The binder covers a surface of strands, loops and a short helix on a CENP-V/GFA domain-containing protein from Sistotremastrum, where nonpolar side chains lie among polar ones. All structures and binding outcomes here are computed, and none has been measured in an experiment.

Target sequence: MSTPAAAEPASQTYKGHCHCGKFAYEFKHPSLDEYKAMTCNCSICSRKAYVHSKFLPVDDITFTSGSREELSKYIWKNGVVHHLFCPVDGCAVGAYVAPQNAMSINLNNVEDIDIAKVDKFMNNGKDS

Starting design, a 92-residue minibinder with four helices: GESSKKELLEKIIKLFSFLFSMYYGQYPEEIEEIKEEFRKDVEEALSKKPSPKEIAEEIADLYFEKMKPFQSANSEKSREVLIKILLKLMEQ

Folding the sequences together gives this model.
């Protein structure tokens, strides 16, 4: 029987950025070679083509260019979710969940990984 | 009314099923157990707590207890946000 937090892979630092480079950020995360990333079939996640990281407390994400507050946001579900994106190139940076004060990083923006090899599962968000 | 309580329950369950899926989505047996336990706890809170504020506080506490494996620390700010969202749902 597995439990959600019984054992995580060793963490390493990952770096991401939007295409234009206005926003760049770093975060610690379990090794993506061993982490099963979430995708979601809801209409906004489909359109943004998210591959979600683990949801991280916002203070664990360090912006090295720009800031989280400067990102454009699309507020969804009565303020519960803020979809954050670069105002210059439209790159989806991540999804912020207000009741958790945590966000995912869109792994498509992460440097030096092969996104096709990241293990993934599909969350059924279509009915939410 | 009882019809109104049932509608509220389903709105609450819909919201929290979404929130649970952000963390529990890759654990299909655990997410179903957690959702069922949470539904029962919410039903009890709706029937036994005397005010919307007390109901919202109880539901928020129940949620963060279920989320312990995923959060390094709960914050009072996150709890206050969730209570505010719940109070708005109850005004429907």
């Amino acid at each position: 029987m597995s439990t959600p937090a019984a054992a995580e892979p060793a963490s390493q630092t990952y770096k991401g950025h939007c295409h234009c480079g206005k926003f760049a950020y770093e975060f610690k995360h379990p090794s993506l070679d061993e982490y099963k990333a979430m995708t979601c079939n809801c209409s906004i996640c489909s359109r943004k083509a998210y591959v979600h990281s683990k949801f991280l407390p916002v203070d664990d994400i360090t912006f090295t260019s720009g800031s989280r507050e400067e990102l454009s946001k699309y507020i969804w579900k009565n303020g519960v979710v803020h979809h954050l994106f670069c105002p210059v190139d439209g790159c989806a940076v991540g999804a912020y969940v207000a009741p958790q004060n945590a966000m995912s990083i869109n792994l498509n923006n992460v440097e030096d990984i092969d996104i096709a090899k990241v293990d993934k599962f599909m969350n059924n968000g279509k009915d939410s | 009314g009882e019809s109104s309580k049932k509608e509220l329950l389903e709105k609450i369950i819909k919201l929290f099923s979404f929130l649970f899926s952000m963390y529990y989505g890759q654990y299909p047996e655990e997410i179903e157990e957690i959702k069922e336990e949470f539904r029962k706890d919410v039903e009890e809170a709706l029937s036994k707590k005397p005010s919307p504020k007390e109901i919202a506080e109880e539901i928020a506490d129940l949620y963060f207890e279920k989320m312990k494996p995923f959060q390094s620390a709960n914050s009072e700010k996150s709890r206050e946000v969730l209570i505010k969202i719940l109070l708005k749902l109850m005004e429907q």

Each trial mutates the parent sequence, meaning the best binder so far, and is compared with it.

Trial 1 changes Lys14 to Ser and Gln26 to Met in helix 1, where the old residues touch target Ser128 and Phe121, respectively. Predicted binding is about the same, and the parent sequence stays. Neither replacement holds a steady contact, which suggests that the original contacts contribute little.

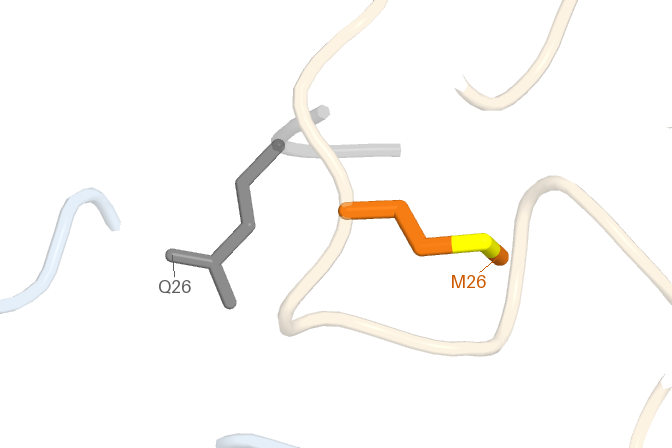
Gln26 to Met, with the old side chain gray and the new one orange; target residues, blue in close-ups, are too distant to be drawn here. In every panel, a dashed line is a polar contact in that particular model; only those that persist from model to model count as bonds in the text.

Trial 2 changes Gln26 to Asn, shortening the side chain that rests against target Phe121. Computed binding goes up, and the mutation is kept. Asn26 meets target Tyr35 and Lys36 and hydrogen bonds to the Lys36 backbone. Binder Tyr27 gains a hydrogen bond to target Glu8, while binder Tyr23 loosens its contacts. The shorter amide probably suits the backbone bond, which methionine's side chain cannot donate.

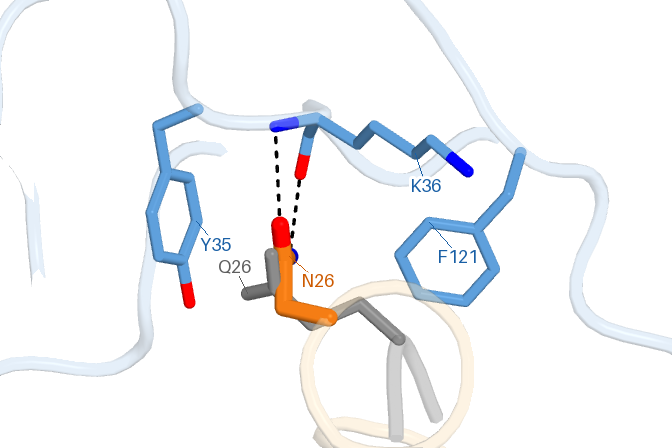
Gln26 to Asn, with target Tyr35, Lys36 and Phe121.

In helix 4, trial 3 changes Lys77 to Glu and Val81 to Asn. Lys77 has no steady partner, and Val81 lies against target Ala98 and Pro99. The variant scores above the parent sequence and replaces it. Glu77 reaches target Asn101, and Asn81 hydrogen bonds to target Tyr96 and the Ala98 backbone. Satisfying these polar groups may explain the gain, though neither mutation is tested alone.

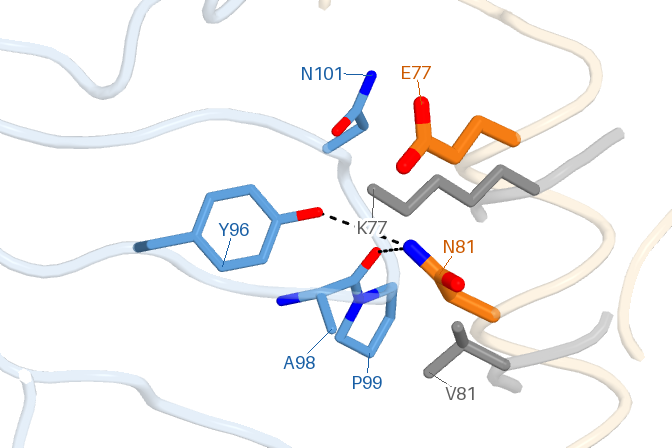
Val81 to Asn and Lys77 to Glu, with target Tyr96, Ala98, Pro99 and Asn101.

Trial 4 changes Ser72 to Asp, in a loop grazing target Pro57 and Asp60, and Ser78 to Ala, in helix 4 against target Gln100 and Asn101. Computed binding holds level, so neither is kept. Asp72 settles against target Pro57 and Ala78 still touches target Gln100, so the serine hydroxyls appear dispensable.

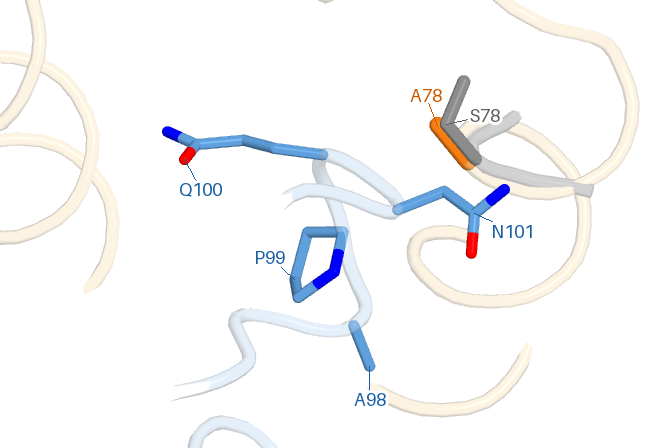
Ser78 to Ala, with target Ala98, Pro99, Gln100 and Asn101.

Trial 5 changes Tyr63 to Glu and Phe64 to Ile in helix 3. Tyr63 hydrogen bonds to target Gln100, and Phe64 only brushes target Pro99. Predicted binding is far weaker, and the pair is dropped. Glu63 retains the hydrogen bond, but the binder shifts and loses contacts with target Met38, Tyr35 and Asn101. One or both aromatic rings may support the helices that present the binding face.

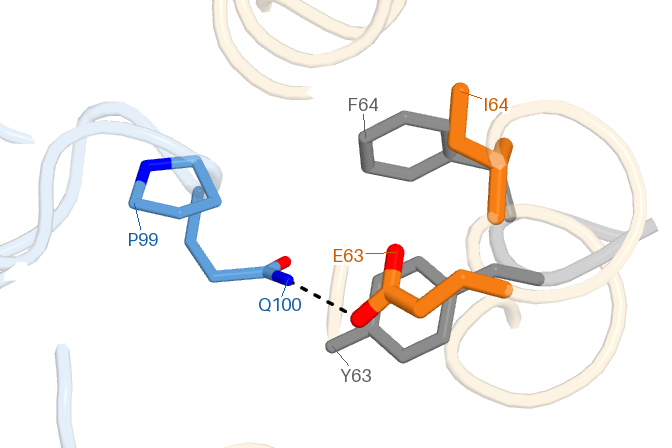
Tyr63 to Glu and Phe64 to Ile, with target Pro99 and Gln100.

Trial 6 combines Ser72 to Asn, at the fringe of target Pro57 and Asp60, with Asn81 to Glu, replacing the amide bonded to target Tyr96 and Ala98. The variant is expected to be a weaker binder and is set aside. Both new residues only skim the target, and the hydrogen bonds from position 81 disappear. A plausible cause is that glutamate is longer and cannot donate hydrogen bonds as asparagine does, although the loop mutation may contribute.

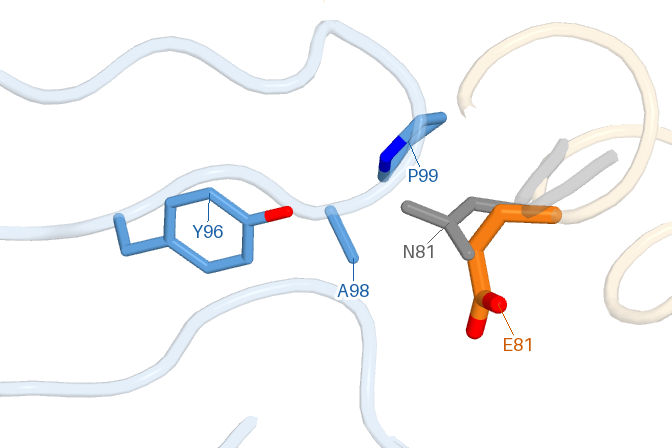
Asn81 to Glu, with target Tyr96, Ala98 and Pro99.

Trial 7 changes Tyr23 to Lys in helix 1, where the ring lightly touches target Phe55 and Gln100. Computed binding goes down, so tyrosine stays. Lys23 leans on target Gln100, but binder Ser21 loses its hydrogen bond to target Asn123, and binder Met22 leaves target Val97. The ring may help position its neighbours in a way that a flexible, charged chain cannot.

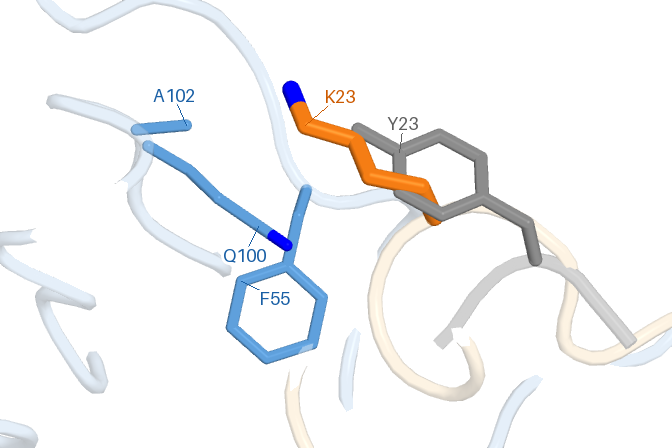
Tyr23 to Lys, with target Phe55, Gln100 and Ala102.

Trial 8 pairs Met22 to Pro with Ser78 to Ala. Met22, in helix 1, contacts target Met38, Phe55 and Val97, while Ser78 contacts target Gln100 and Asn101. Predicted binding is stronger, and both mutations enter the parent sequence. The new residues keep all these partners except Val97, so the contacts do not explain the gain. Proline often disrupts helices, but its compact ring may fit this nonpolar patch. Trial 4 hints that Ala78 matters less, without isolating it.

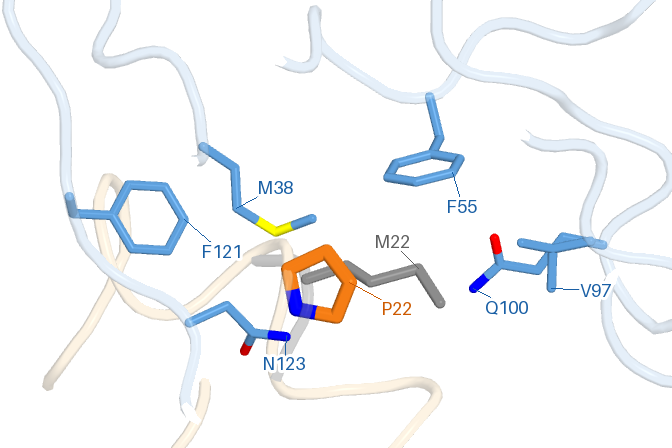
Met22 to Pro, with target residues including Met38, Phe55 and Val97.

Trial 9 changes Ser75 to Thr at a loop position that hydrogen bonds to target Asn101. The variant scores level with the parent sequence and is not adopted. Thr75 makes only glancing contact with that asparagine, suggesting that the bond is worth little.

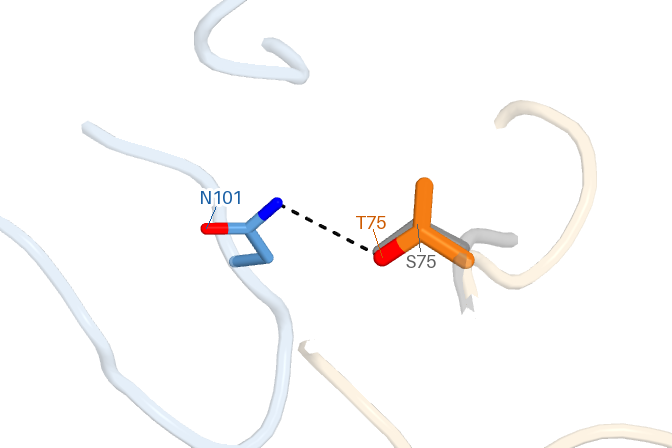
Ser75 to Thr, with target Asn101.

In helix 1, trial 10 changes Leu19 to Glu and Pro22 to Arg. Leu19 touches target Pro99 and bonds through its backbone to target Gln100, while Pro22 sits against target Met38 and Phe55. Computed binding goes down sharply, and both are discarded. Arg22 still reaches the patch, but Glu19 merely grazes target Val80 and Val97, and the binder shifts, taking its Phe18 off target Val80 and Val81. Placing charges against this nonpolar surface is probably costly.

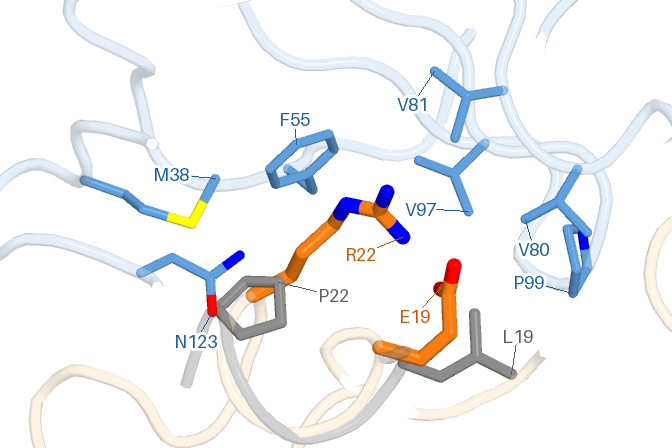
Pro22 to Arg and Leu19 to Glu, with target residues including Met38, Phe55, Val80 and Pro99.

Trial 11 changes Ser4 to Glu, at a helix 1 site without steady target contact, and Tyr23 to Phe, at the edge of target Phe55 and Gln100. Predicted binding is essentially unchanged, and the parent sequence stands. Glu4 finds no partner, and Phe23 brushes target Gln100. Keeping an aromatic ring may be enough here.

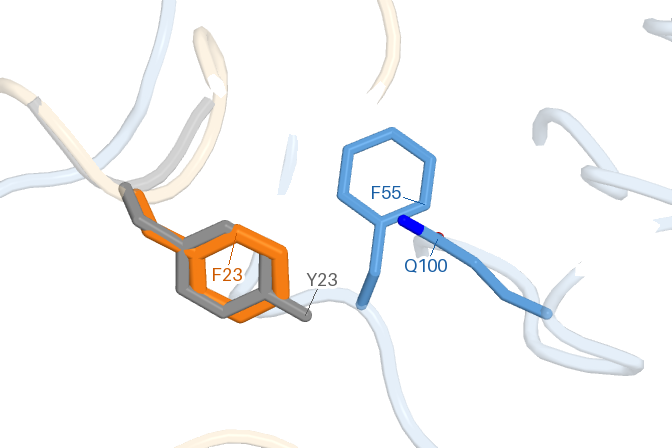
Tyr23 to Phe, with target Phe55 and Gln100.

Trial 12 changes Asp41 to Tyr in helix 2 and Leu87 to Val in helix 4, where neither old residue steadily touches the target. Computed binding stays about level, and neither is kept. The replacements also remain off the interface, which likely explains the result.

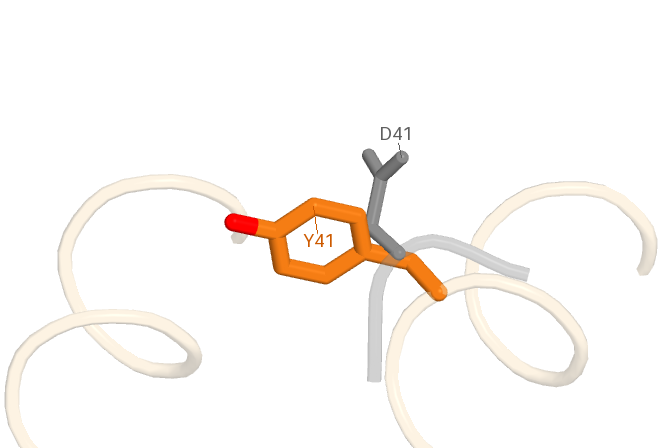
Asp41 to Tyr, with no target residue near enough to draw.

Trial 13 changes Leu62 to Ile, off the interface in helix 3, and Gln71 to Leu, in a loop skimming target Gln100. The variant scores about the same, leaving the parent sequence in place. Ile62 gains no contact, and Leu71 sits more closely against target Gln100, though a nonpolar chain probably gains little from an amide.

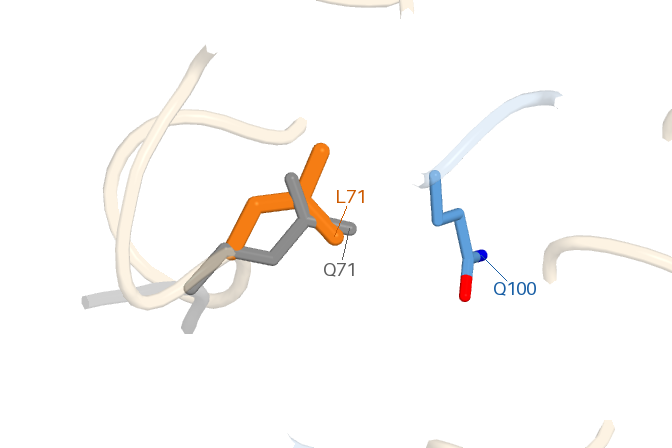
Gln71 to Leu, with target Gln100.

Trial 14 changes Tyr23 to Arg and Glu77 to Asp. Tyr23 grazes target Phe55 and Gln100, and Glu77 contacts target Asn101. This is expected to be a much weaker binder and is dropped. Arg23 reaches target Met38 and Asn123 in a shifted pose, binder Ser21 and Pro22 lose their partners, and the shorter Asp77 scarcely reaches target Asn101. Together with trial 7, this suggests that a long cation at position 23 disturbs its neighbours, though Asp77 may share the blame.

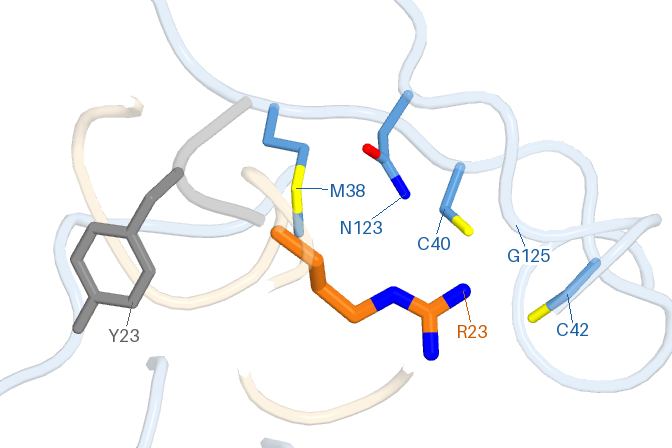
Tyr23 to Arg, with target Met38, Cys40, Cys42, Asn123 and Gly125.

Trial 15 changes Lys14 to Phe and Ser72 to Ala. Lys14 has no steady contact in this parent sequence, and Ser72 lightly meets target Pro57 and Asp60. Predicted binding hardly moves, so neither is carried forward. Phe14 brushes target Lys77 and Ala72 brushes target Pro57, apparently too faintly to matter.

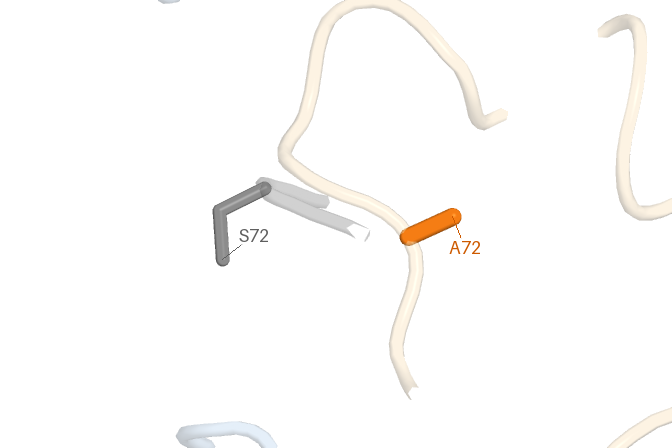
Ser72 to Ala, with no target residue close enough to show.

Trial 16 makes Tyr23 to Phe alone, at the ring that skims target Phe55 and Gln100. It scores on a par with the parent sequence, which is retained. Phe23 keeps a light contact with target Gln100, so the tyrosine hydroxyl seems unnecessary.

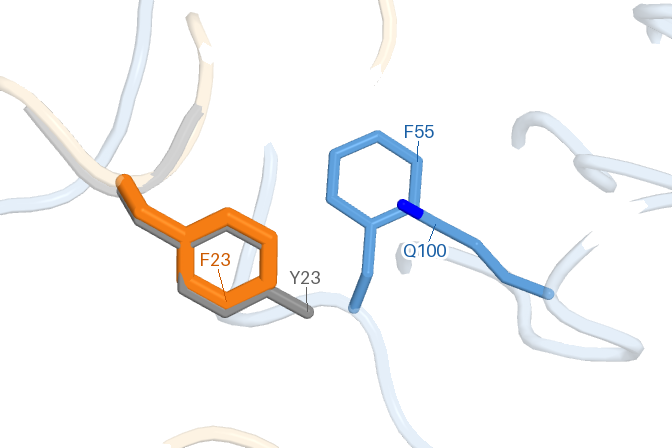
Tyr23 to Phe, beside target Phe55 and Gln100.

The best design comes from trial 8 and carries Met22 to Pro, Gln26 to Asn, Lys77 to Glu, Ser78 to Ala and Val81 to Asn. Its predicted binding is far stronger than that of the starting design, and its interface is modelled with confidence.

Final sequence: GESSKKELLEKIIKLFSFLFSPYYGNYPEEIEEIKEEFRKDVEEALSKKPSPKEIAEEIADLYFEKMKPFQSANSEEARENLIKILLKLMEQ

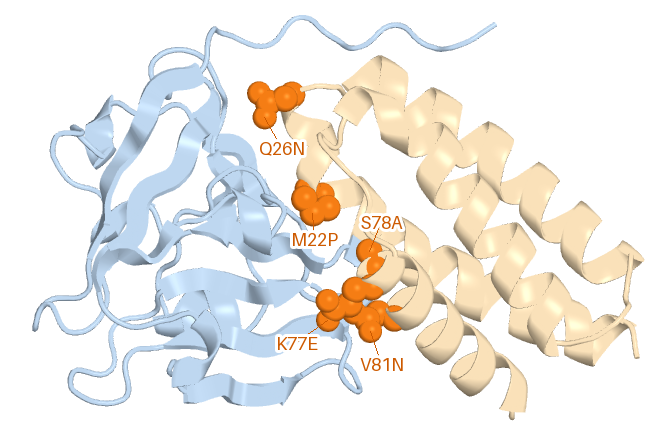
The final complex, with the target pale blue, the binder pale orange and side chains that differ from the start as orange spheres.

The predictions favor a nonpolar centre bordered by short polar side chains. Binder Leu15, Phe18, Leu19, Leu82 and Ile85 cover target Val80, Val81 and Pro99, although of these binder residues only Leu19 is varied, and binder Pro22 meets target Met38 and Phe55. Asparagine is favored at binder positions 26 and 81, where it bonds to the backbone of target Lys36 and Ala98, respectively. The evidence is clearest for Asn26, since Asn81 arrives with Glu77, and Pro22 with Ala78. Both Glu77 and Ala78 lie against target Asn101.

The predictions also favor an aromatic ring at binder position 23 and keeping binder Tyr63 and Phe64 together. They argue against a long cation at position 23, charges introduced together at 19 and 22, and probably glutamate at 81.